Interviewer: The target is bacterial acyl carrier protein: MDRNEIFEKVKKVFVEEFELDGNQIKKESHIFEELGLDSLDSVDLIVALEKEFNFKIDRAKDGPVITQIRTIEDILNYIESKKQSL

The starting antibody Fv has heavy (HC) and light (LC) chains, each numbered sequentially: VH: QVQLVQSGGGLVQPGGSLRVSCAASGFKIKNFHMDWVRQAPGKGFEWVGRSRNLFFNFTTEYAASVRGRFTISRHTSEDLLYLELNTVKTEDTAVYFCARSRNRKVGGVLKSIVIDIWGQGTMVTVSS VL: DIQMTQSPSSVSASVGDRVIITCRASQGINDALAWYQQKPGRAPRLLIYDASNLLSGVPSRFSGRGSGTEFTLTINSLQPEDFATYYCQQGKELPLTFGGGTKVEIK

Folding the sequences together gives this model.
């Protein structure tokens, strides 16, 4: 799965789960300040990404990386790293 | 740091009109459903209406008790929400809260509607 | 519209007591129920969403359970700051509807 396919799937998650306008979602978009998600949404986002990409996030192992995610690009980087380490 | 700050309100005669305002800070209202909820003195809460988020093109919905008399509108670029009360009745006397809400979804299907942030409330008194 | 019936309407309690508040829906709402705390002259505060999920920053002495039509809010070991009125709210559909409230008072 290439990076553009990952981006389109991530965009789908944000549009369908969080009711965002797909046109406002760019790779550099800030998830919290720009797209308006908060800590409650973060839990739902993790679950939605696990479902869309069919993997489980290990909070103990990946917690520090996850807490530093700020942009869509950061999500793409994280998903690519998980797909490579299968 | 996320908050809703309300202004307006006061005394209005039956049949009159009044506008209540709500300013958001710490978030962009375009991404949220924005609701009005009222509480009559000594009573519980009554949902008044909603302006939906940008995904639903800011469409509105109203409780039957106020439909046709009240109007919810936005100045979205300024993160402002308004409630215009028209043709008011004495039973409209209440504290009016603006509220931020969200549709929580699982797999794109609505699970619940939750109000997570409330403004401080604005008293509207309808009296001769 | 979905009617929400809340009981009791008031309870007198002491610090350290366990308080249980019940909310019933007129039809099934799955777990789409929120609990709010309101102190006099103040805005409500969300405590619990989806029946049992405690909002971050809310003390763990608050808990919720239930699904379908019957729900409870439990306050274990009541504290001085917990004297307030509590409301349930169904979030399954519009119009959003609220229970009549439960006033928790000092005994």
């Amino acid at each position: 799965m290439d990076r553009n396919e990952i981006f389109e799937k991530v965009k789908k998650v944000f549009v369908e789960e969080f009711e965002l306008d797909g046109n406002q979602i760019k790779k550099e978009s800030h998830i919290f300040e720009e797209l308006g998600l908060d800590s409650l949404d973060s839990v739902d986002l993790i679950v939605a990404l696990e479902k869309e990409f069919n993997f489980k996030i290990d909070r103990a192992k990946d917690g520090p990386v996850i807490t530093q995610i700020r942009t869509i690009e950061d999500i793409l980087n994280y998903i690519e790293s998980k797909k490579q380490s299968l | 740091q996320v908050q809703l700050v309300q202004s307006g309100g006061g005394l209005v005669q039956p049949g009159g009109s009044l506008r209540v305002s709500c300013a958001a800070s710490g978030f962009k209202i375009k991404n949220f459903h924005m609701d009005w909820v009222r509480q009559a003195p000594g009573k519980g809460f009554e949902w008044v209406g909603r302006s939906r988020n940008l995904f639903f093109n800011f469409t509105t919905e109203y409780a039957a008790s106020v439909r046709g008399r009240f109007t919810i509108s936005r100045h979205t670029s300024e993160d402002l929400l308004y409630l215009e009360l028209n043709t008011v009745k004495t039973e409209d006397t209440a504290v009016y809260f603006c509220a931020r809400s969200r549709n929580r979804k699982v797999g794109g299907v609505l699970k619940s509607i939750v109000i997570d942030i409330w403004g401080q409330g604005t008293m509207v008194t309808v009296s001769s | 519209d979905i009617q929400m019936t809340q009981s009791p309407s008031s309870v007198s309690a002491s610090v350290g007591d366990r308080v249980i508040i019940t909310c019933r829906a007129s039809q099934g709402i799955n777990d789409a129920l929120a609990w709010y705390q309101q102190k006099p002259g103040r805005a409500p505060r969300l405590l619990i969403y989806d029946a049992s999920n405690l909002l971050s920053g809310v003390p763990s002495r608050f808990s919720g359970r239930g699904s379908g039509t019957e729900f409870t809010l439990t306050i274990n070991s009541l504290q001085p700051e917990d004297f307030a009125t509590y409301y349930c709210q169904q979030g399954k559909e519009l119009p959003l509807t609220f229970g009549g409230g439960t006033k928790v008072e000092i005994k």

Designer: All structures and binding effects here are computed predictions, not measurements.

Interviewer: Is the HC F55A/V106I mutant a weaker or stronger partner for the target?

Designer: Stronger, by prediction, so it becomes the baseline. In CDR-H2, phenylalanine lies against target V15 and E19, whereas alanine meets L20 and D21. HC 106 only grazes the target either way, and HC N31 gains a hydrogen bond to target E34's backbone. Removing the ring may let the loops settle differently.

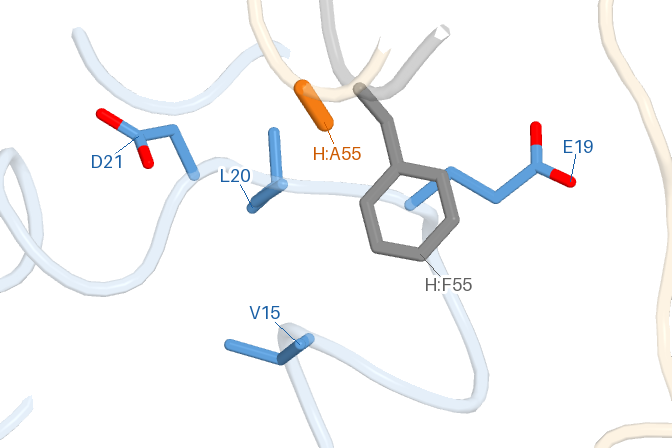
HC F55A near target V15, E19, L20 and D21, with the old side chain gray, the new orange and target residues blue. Here and below, any dashes link polar atoms that lie close in one sampled model; a bond that most other predictions lack is treated as absent in the text.

Interviewer: Should I expect HC N31E/N103H to boost binding?

Designer: No, expect a steep decline, with no reliable pose. In the baseline, HC N31 hydrogen-bonds to target Q24 and E34, and HC N103 to target E19. Glutamate may be repelled by this acidic surface, though either mutation could be responsible.

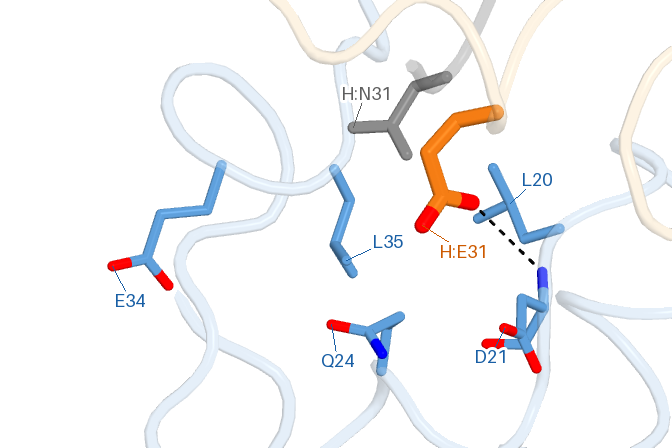
HC N31E near target L20, Q24 and E34.

Interviewer: Is HC L54A/G108A a better binder than the baseline?

Designer: No, it is predicted to be poorer. HC 54 loses its contact with target D21, and HC 108 its backbone hydrogen bond to target E17. Glycine may allow a CDR-H3 shape that alanine resists.

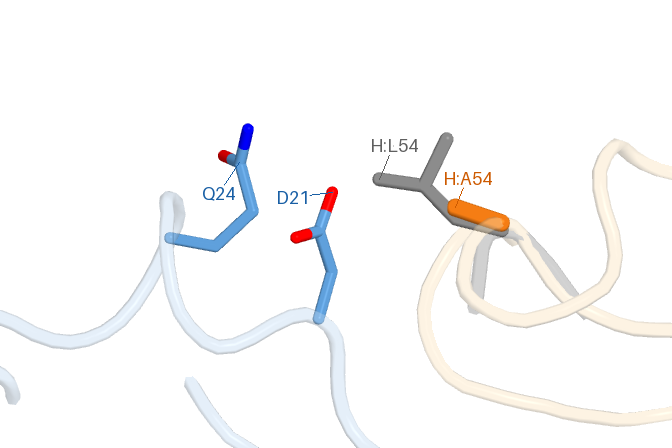
HC L54A near target D21 and Q24.

Interviewer: Does HC N31F/G107R/G108H lose affinity?

Designer: Yes, predicted affinity falls sharply, and the binding geometry is uncertain. Phenylalanine cannot make HC N31's side-chain hydrogen bonds. Both glycines bond to target E17 through their backbones, which two bulky replacements might distort.

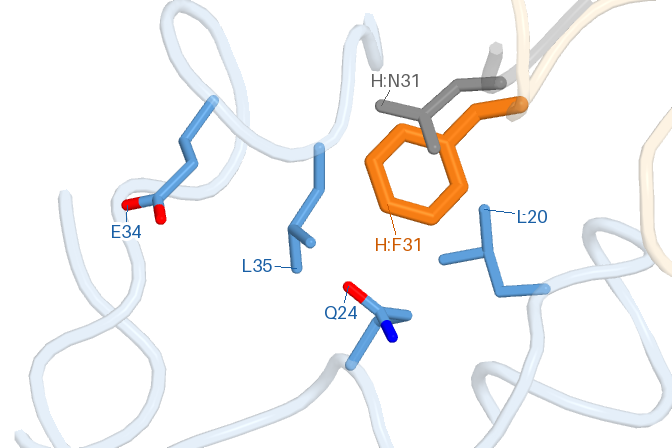
HC N31F near target L20, Q24 and E34.

Interviewer: Does HC R102Q/K105N make the antibody bind better?

Designer: No, modelled binding is far worse, without a dependable pose. These CDR-H3 residues form salt bridges in the baseline, HC R102 with target D38 and D41, and HC K105 with target E19. Neutralizing both probably sacrifices too much attraction.

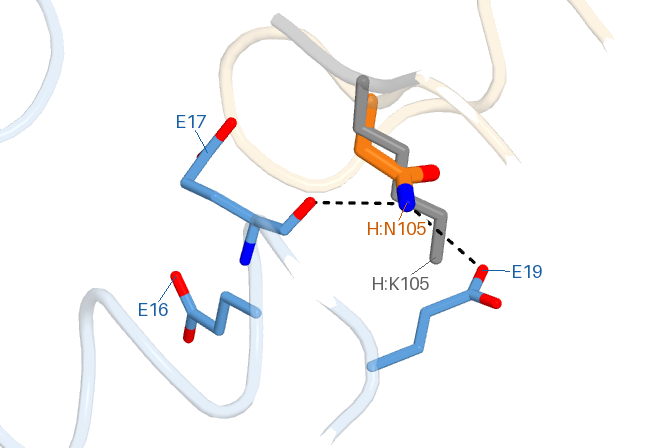
HC K105N near target E16, E17 and E19.

Interviewer: How should HC L54T/K105D rank against the baseline?

Designer: Far below it in predicted binding, with the new contacts unresolved. Aspartate puts a negative charge where lysine pairs with target E19, plausibly turning attraction into repulsion. Threonine may also fit target D21 less well than leucine.

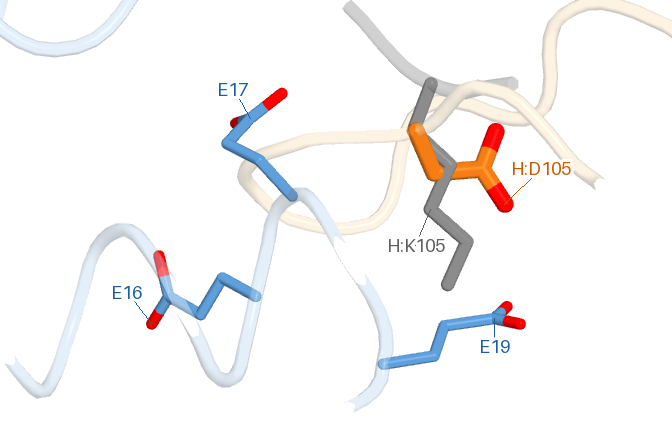
HC K105D, overlaid on the baseline pose, near target E16, E17 and E19.

Interviewer: Is HC F56L/R104L with LC Y49M a weaker or stronger partner?

Designer: Much weaker, the prediction suggests, and no clear pose emerges. The mutations remove HC R104's salt bridge to target D44 and two aromatic rings, HC F56 against target E19 and framework LC Y49 against target L40. Their costs cannot be separated.

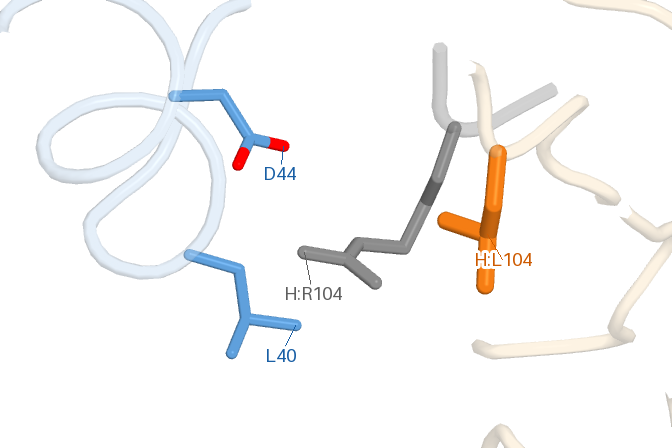
HC R104L near target L40 and D44.

Interviewer: Should I expect HC N31V/K105Y to improve binding?

Designer: No, expect a decline. Valine loses HC N31's hydrogen bonds and only brushes target L35. Tyrosine stays against target E17 and E19, trading the E19 salt bridge for a hydrogen bond. HC F32 and L54 also lose contacts, so the cost may be spread out.

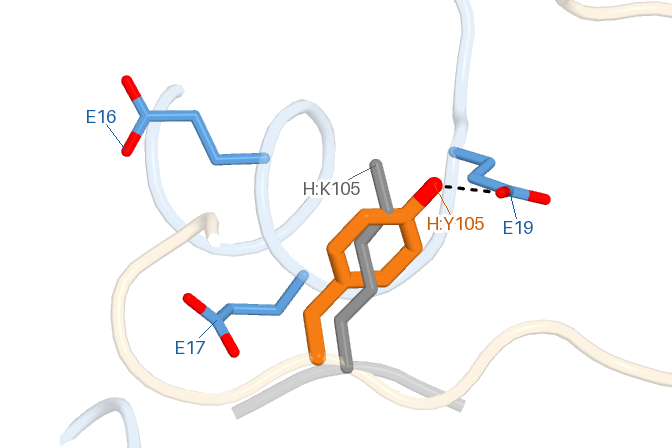
HC K105Y near target E16, E17 and E19.

Interviewer: Is HC R102K/G107Y with LC L33V a better binder than the baseline?

Designer: Yes, it is computed to be better and becomes the baseline. Lysine keeps the salt bridges to target D38 and D41. Tyrosine preserves the backbone bond to target E17 while reaching V47 and K51, and that added packing may explain the gain. LC 33 makes no lasting target contact either way.

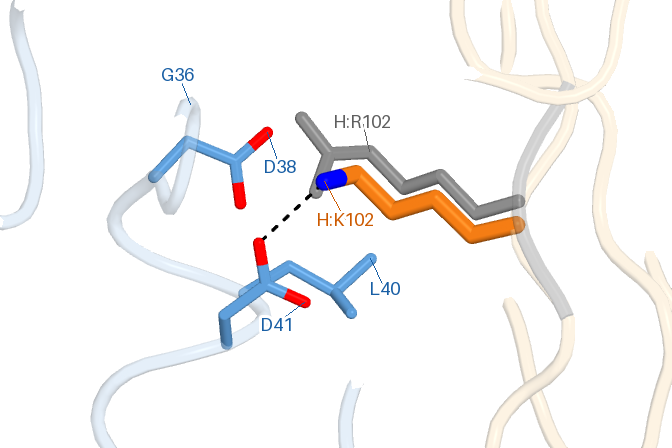
HC R102K near target G36, D38, L40 and D41.

Interviewer: Does HC G108P with LC Y49A lose affinity?

Designer: Yes, a large loss is predicted, with no trustworthy pose. Proline restricts the backbone and lacks an amide hydrogen, which probably disrupts HC G108's bond to target E17. Alanine removes the LC ring resting on target L40.

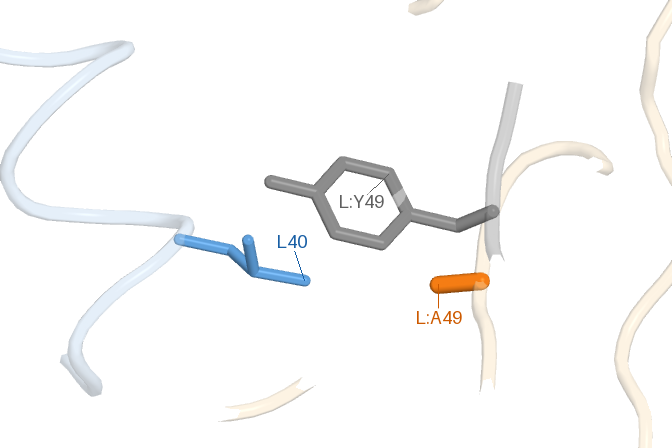
LC Y49A near target L40.

Interviewer: Does HC A55F/Y107F make it bind better?

Designer: No, predicted binding is far worse. The restored HC F55 touches target E19 instead of L20, and HC K105 stops packing against target E17. HC F107 keeps tyrosine's contacts. This fits a preference for alanine at HC 55, but the contacts don't explain so large a drop.

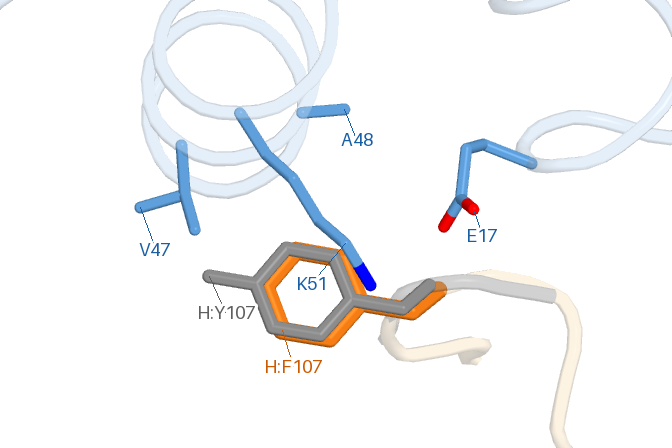
HC Y107F near target E17, V47 and K51.

Interviewer: Where does HC H33P/L54I/R104G rank?

Designer: Far below the baseline in the predictions, and its placement is uncertain. Proline removes the histidine that hydrogen-bonds to target E19, glycine removes the salt bridge to target D44, and isoleucine reshapes the side chain beside target D21. Proline and glycine could also disturb the backbone.

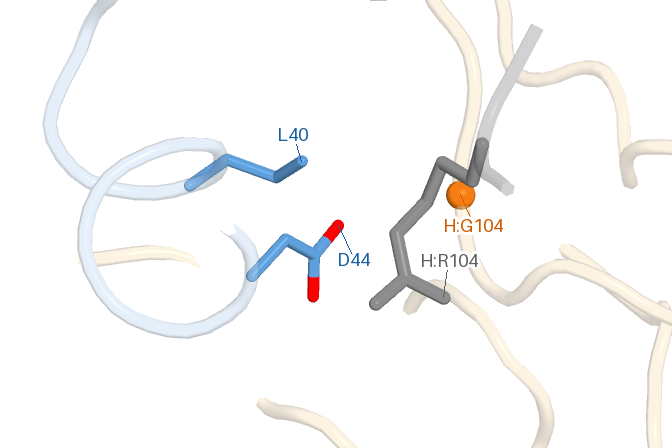
HC R104G, overlaid on the baseline pose, near target L40 and D44.

Interviewer: Is HC F32A/D116S a weaker or stronger partner?

Designer: Much stronger, by prediction, making it the new baseline. HC D116 holds a negative charge near target D38, whereas neutral serine just skims D38 and L40. Alanine gives up contact with target G36. HC R52 gains a salt bridge to target E19 and HC K28 a backbone bond to target E33, while HC N31 trades target Q24 for L35. Relief of repulsion is plausible, though neither mutation is tested alone.

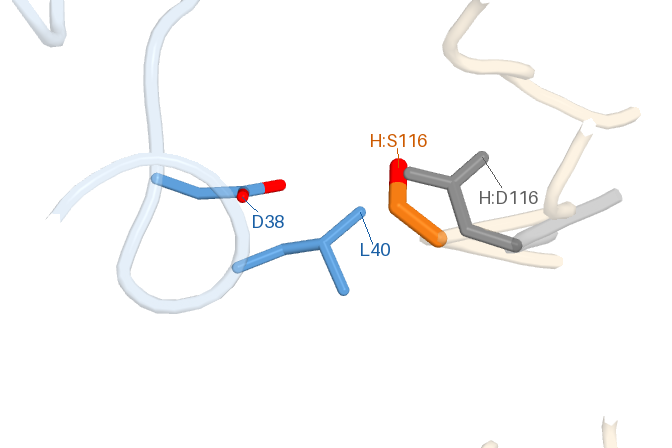
HC D116S near target D38 and L40.

Interviewer: Should I expect a boost from HC H33W/S116I?

Designer: No, expect weaker binding. Tryptophan keeps the hydrogen bond to target E19, and isoleucine, like serine, hardly meets the target. Despite gains at HC N31 and K102, the bonds from HC K28, K30 and R52 to target E33, Q24 and E19 disappear. The extra bulk may shift the interface.

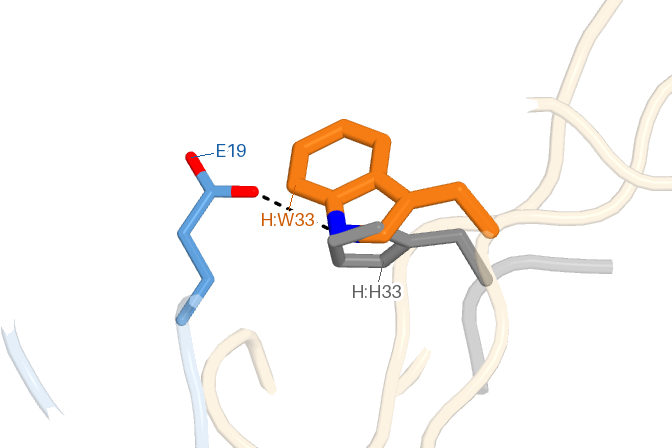
HC H33W near target E19.

Interviewer: Is HC K30L/S116Y a better binder than the baseline?

Designer: No, it is modelled as poorer. Leucine touches target Q24 but cannot hydrogen-bond as lysine does. Tyrosine makes fuller contact with target D38 and L40, yet HC R100's salt bridge to D38 and HC K28's backbone bond vanish. The added packing apparently fails to repay the polar losses.

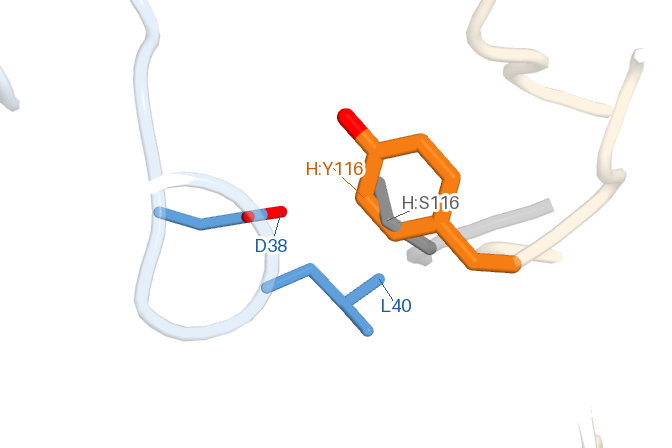
HC S116Y near target D38 and L40.

Interviewer: Does HC R100Q/K105H lose affinity?

Designer: No, predicted affinity is about the same, and the baseline stays. Glutamine loses the salt bridge to target D38, but HC K102 picks one up there, perhaps compensating. Histidine replaces lysine's salt bridge with hydrogen bonds to target E19 and E17's backbone, so lysine seems replaceable at HC 105.

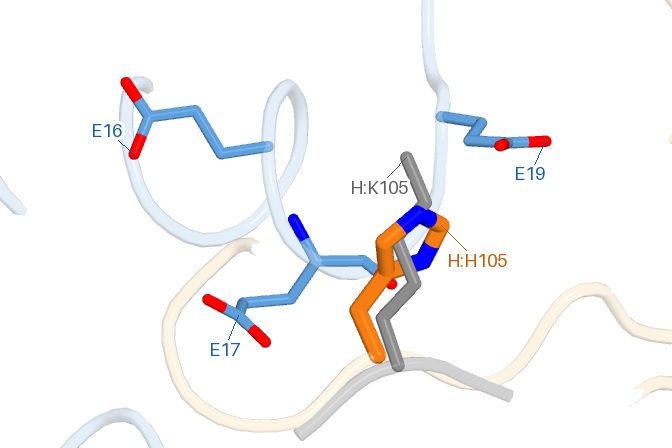
HC K105H near target E16, E17 and E19.

Interviewer: Does HC N31Y/Y107W improve binding?

Designer: No, computed binding is worse. HC W107 keeps the same contacts. HC Y31 spreads across target L20, Q24, E34 and L35 but loses the bond to E34's backbone, and HC K30 loses its bond to target Q24. This patch seems to favor hydrogen bonding over bulk.

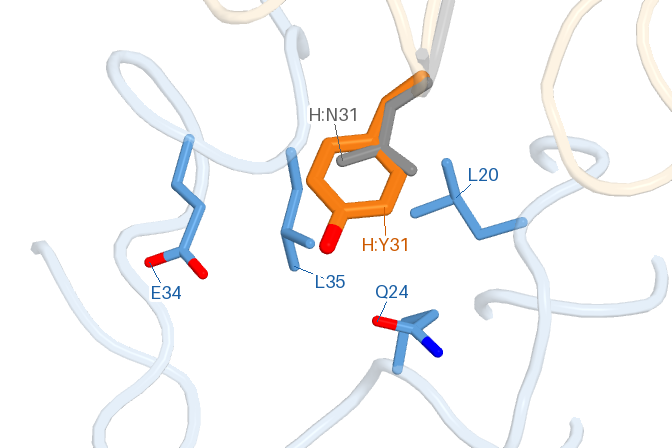
HC N31Y near target L20, Q24, E34 and L35.

Interviewer: Which design is best overall?

Designer: The one carrying HC F32A/F55A/R102K/V106I/G107Y/D116S and LC L33V. It has a confidently modelled interface and is predicted to bind far better than the start: VH: QVQLVQSGGGLVQPGGSLRVSCAASGFKIKNAHMDWVRQAPGKGFEWVGRSRNLAFNFTTEYAASVRGRFTISRHTSEDLLYLELNTVKTEDTAVYFCARSKNRKIYGVLKSIVISIWGQGTMVTVSS VL: DIQMTQSPSSVSASVGDRVIITCRASQGINDAVAWYQQKPGRAPRLLIYDASNLLSGVPSRFSGRGSGTEFTLTINSLQPEDFATYYCQQGKELPLTFGGGTKVEIK

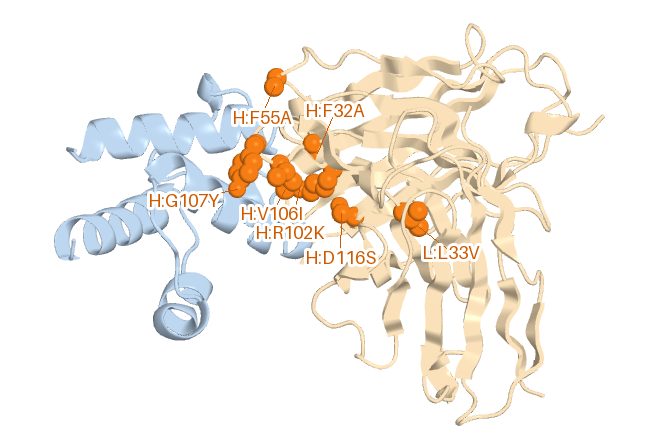
The final complex, with the target pale blue, the binder pale orange and side chains differing from the start as orange spheres.

Interviewer: What does this target want from a binder?

Designer: The predictions favor positive charges and hydrogen-bond donors facing its acidic surface. HC R100, K102 and R104 meet target D38, D41 and D44, while HC H33, R52, N103 and K105 surround target E19. Some charge seems dispensable when other polar contacts compensate.

They also favor asparagine at HC 31 for target E34's backbone, glycine at HC 108 for target E17, and small residues at HC 55 and 116. Tyrosines supply packing, HC Y107 against target V47 and K51, and LC Y49 against target L40.

They disfavor acidic side chains near the target's carboxylates, uncompensated loss of salt bridges, proline at hydrogen-bonding positions, and bulk that displaces polar contacts. Because every mutant combines mutations, each single-position preference remains an inference.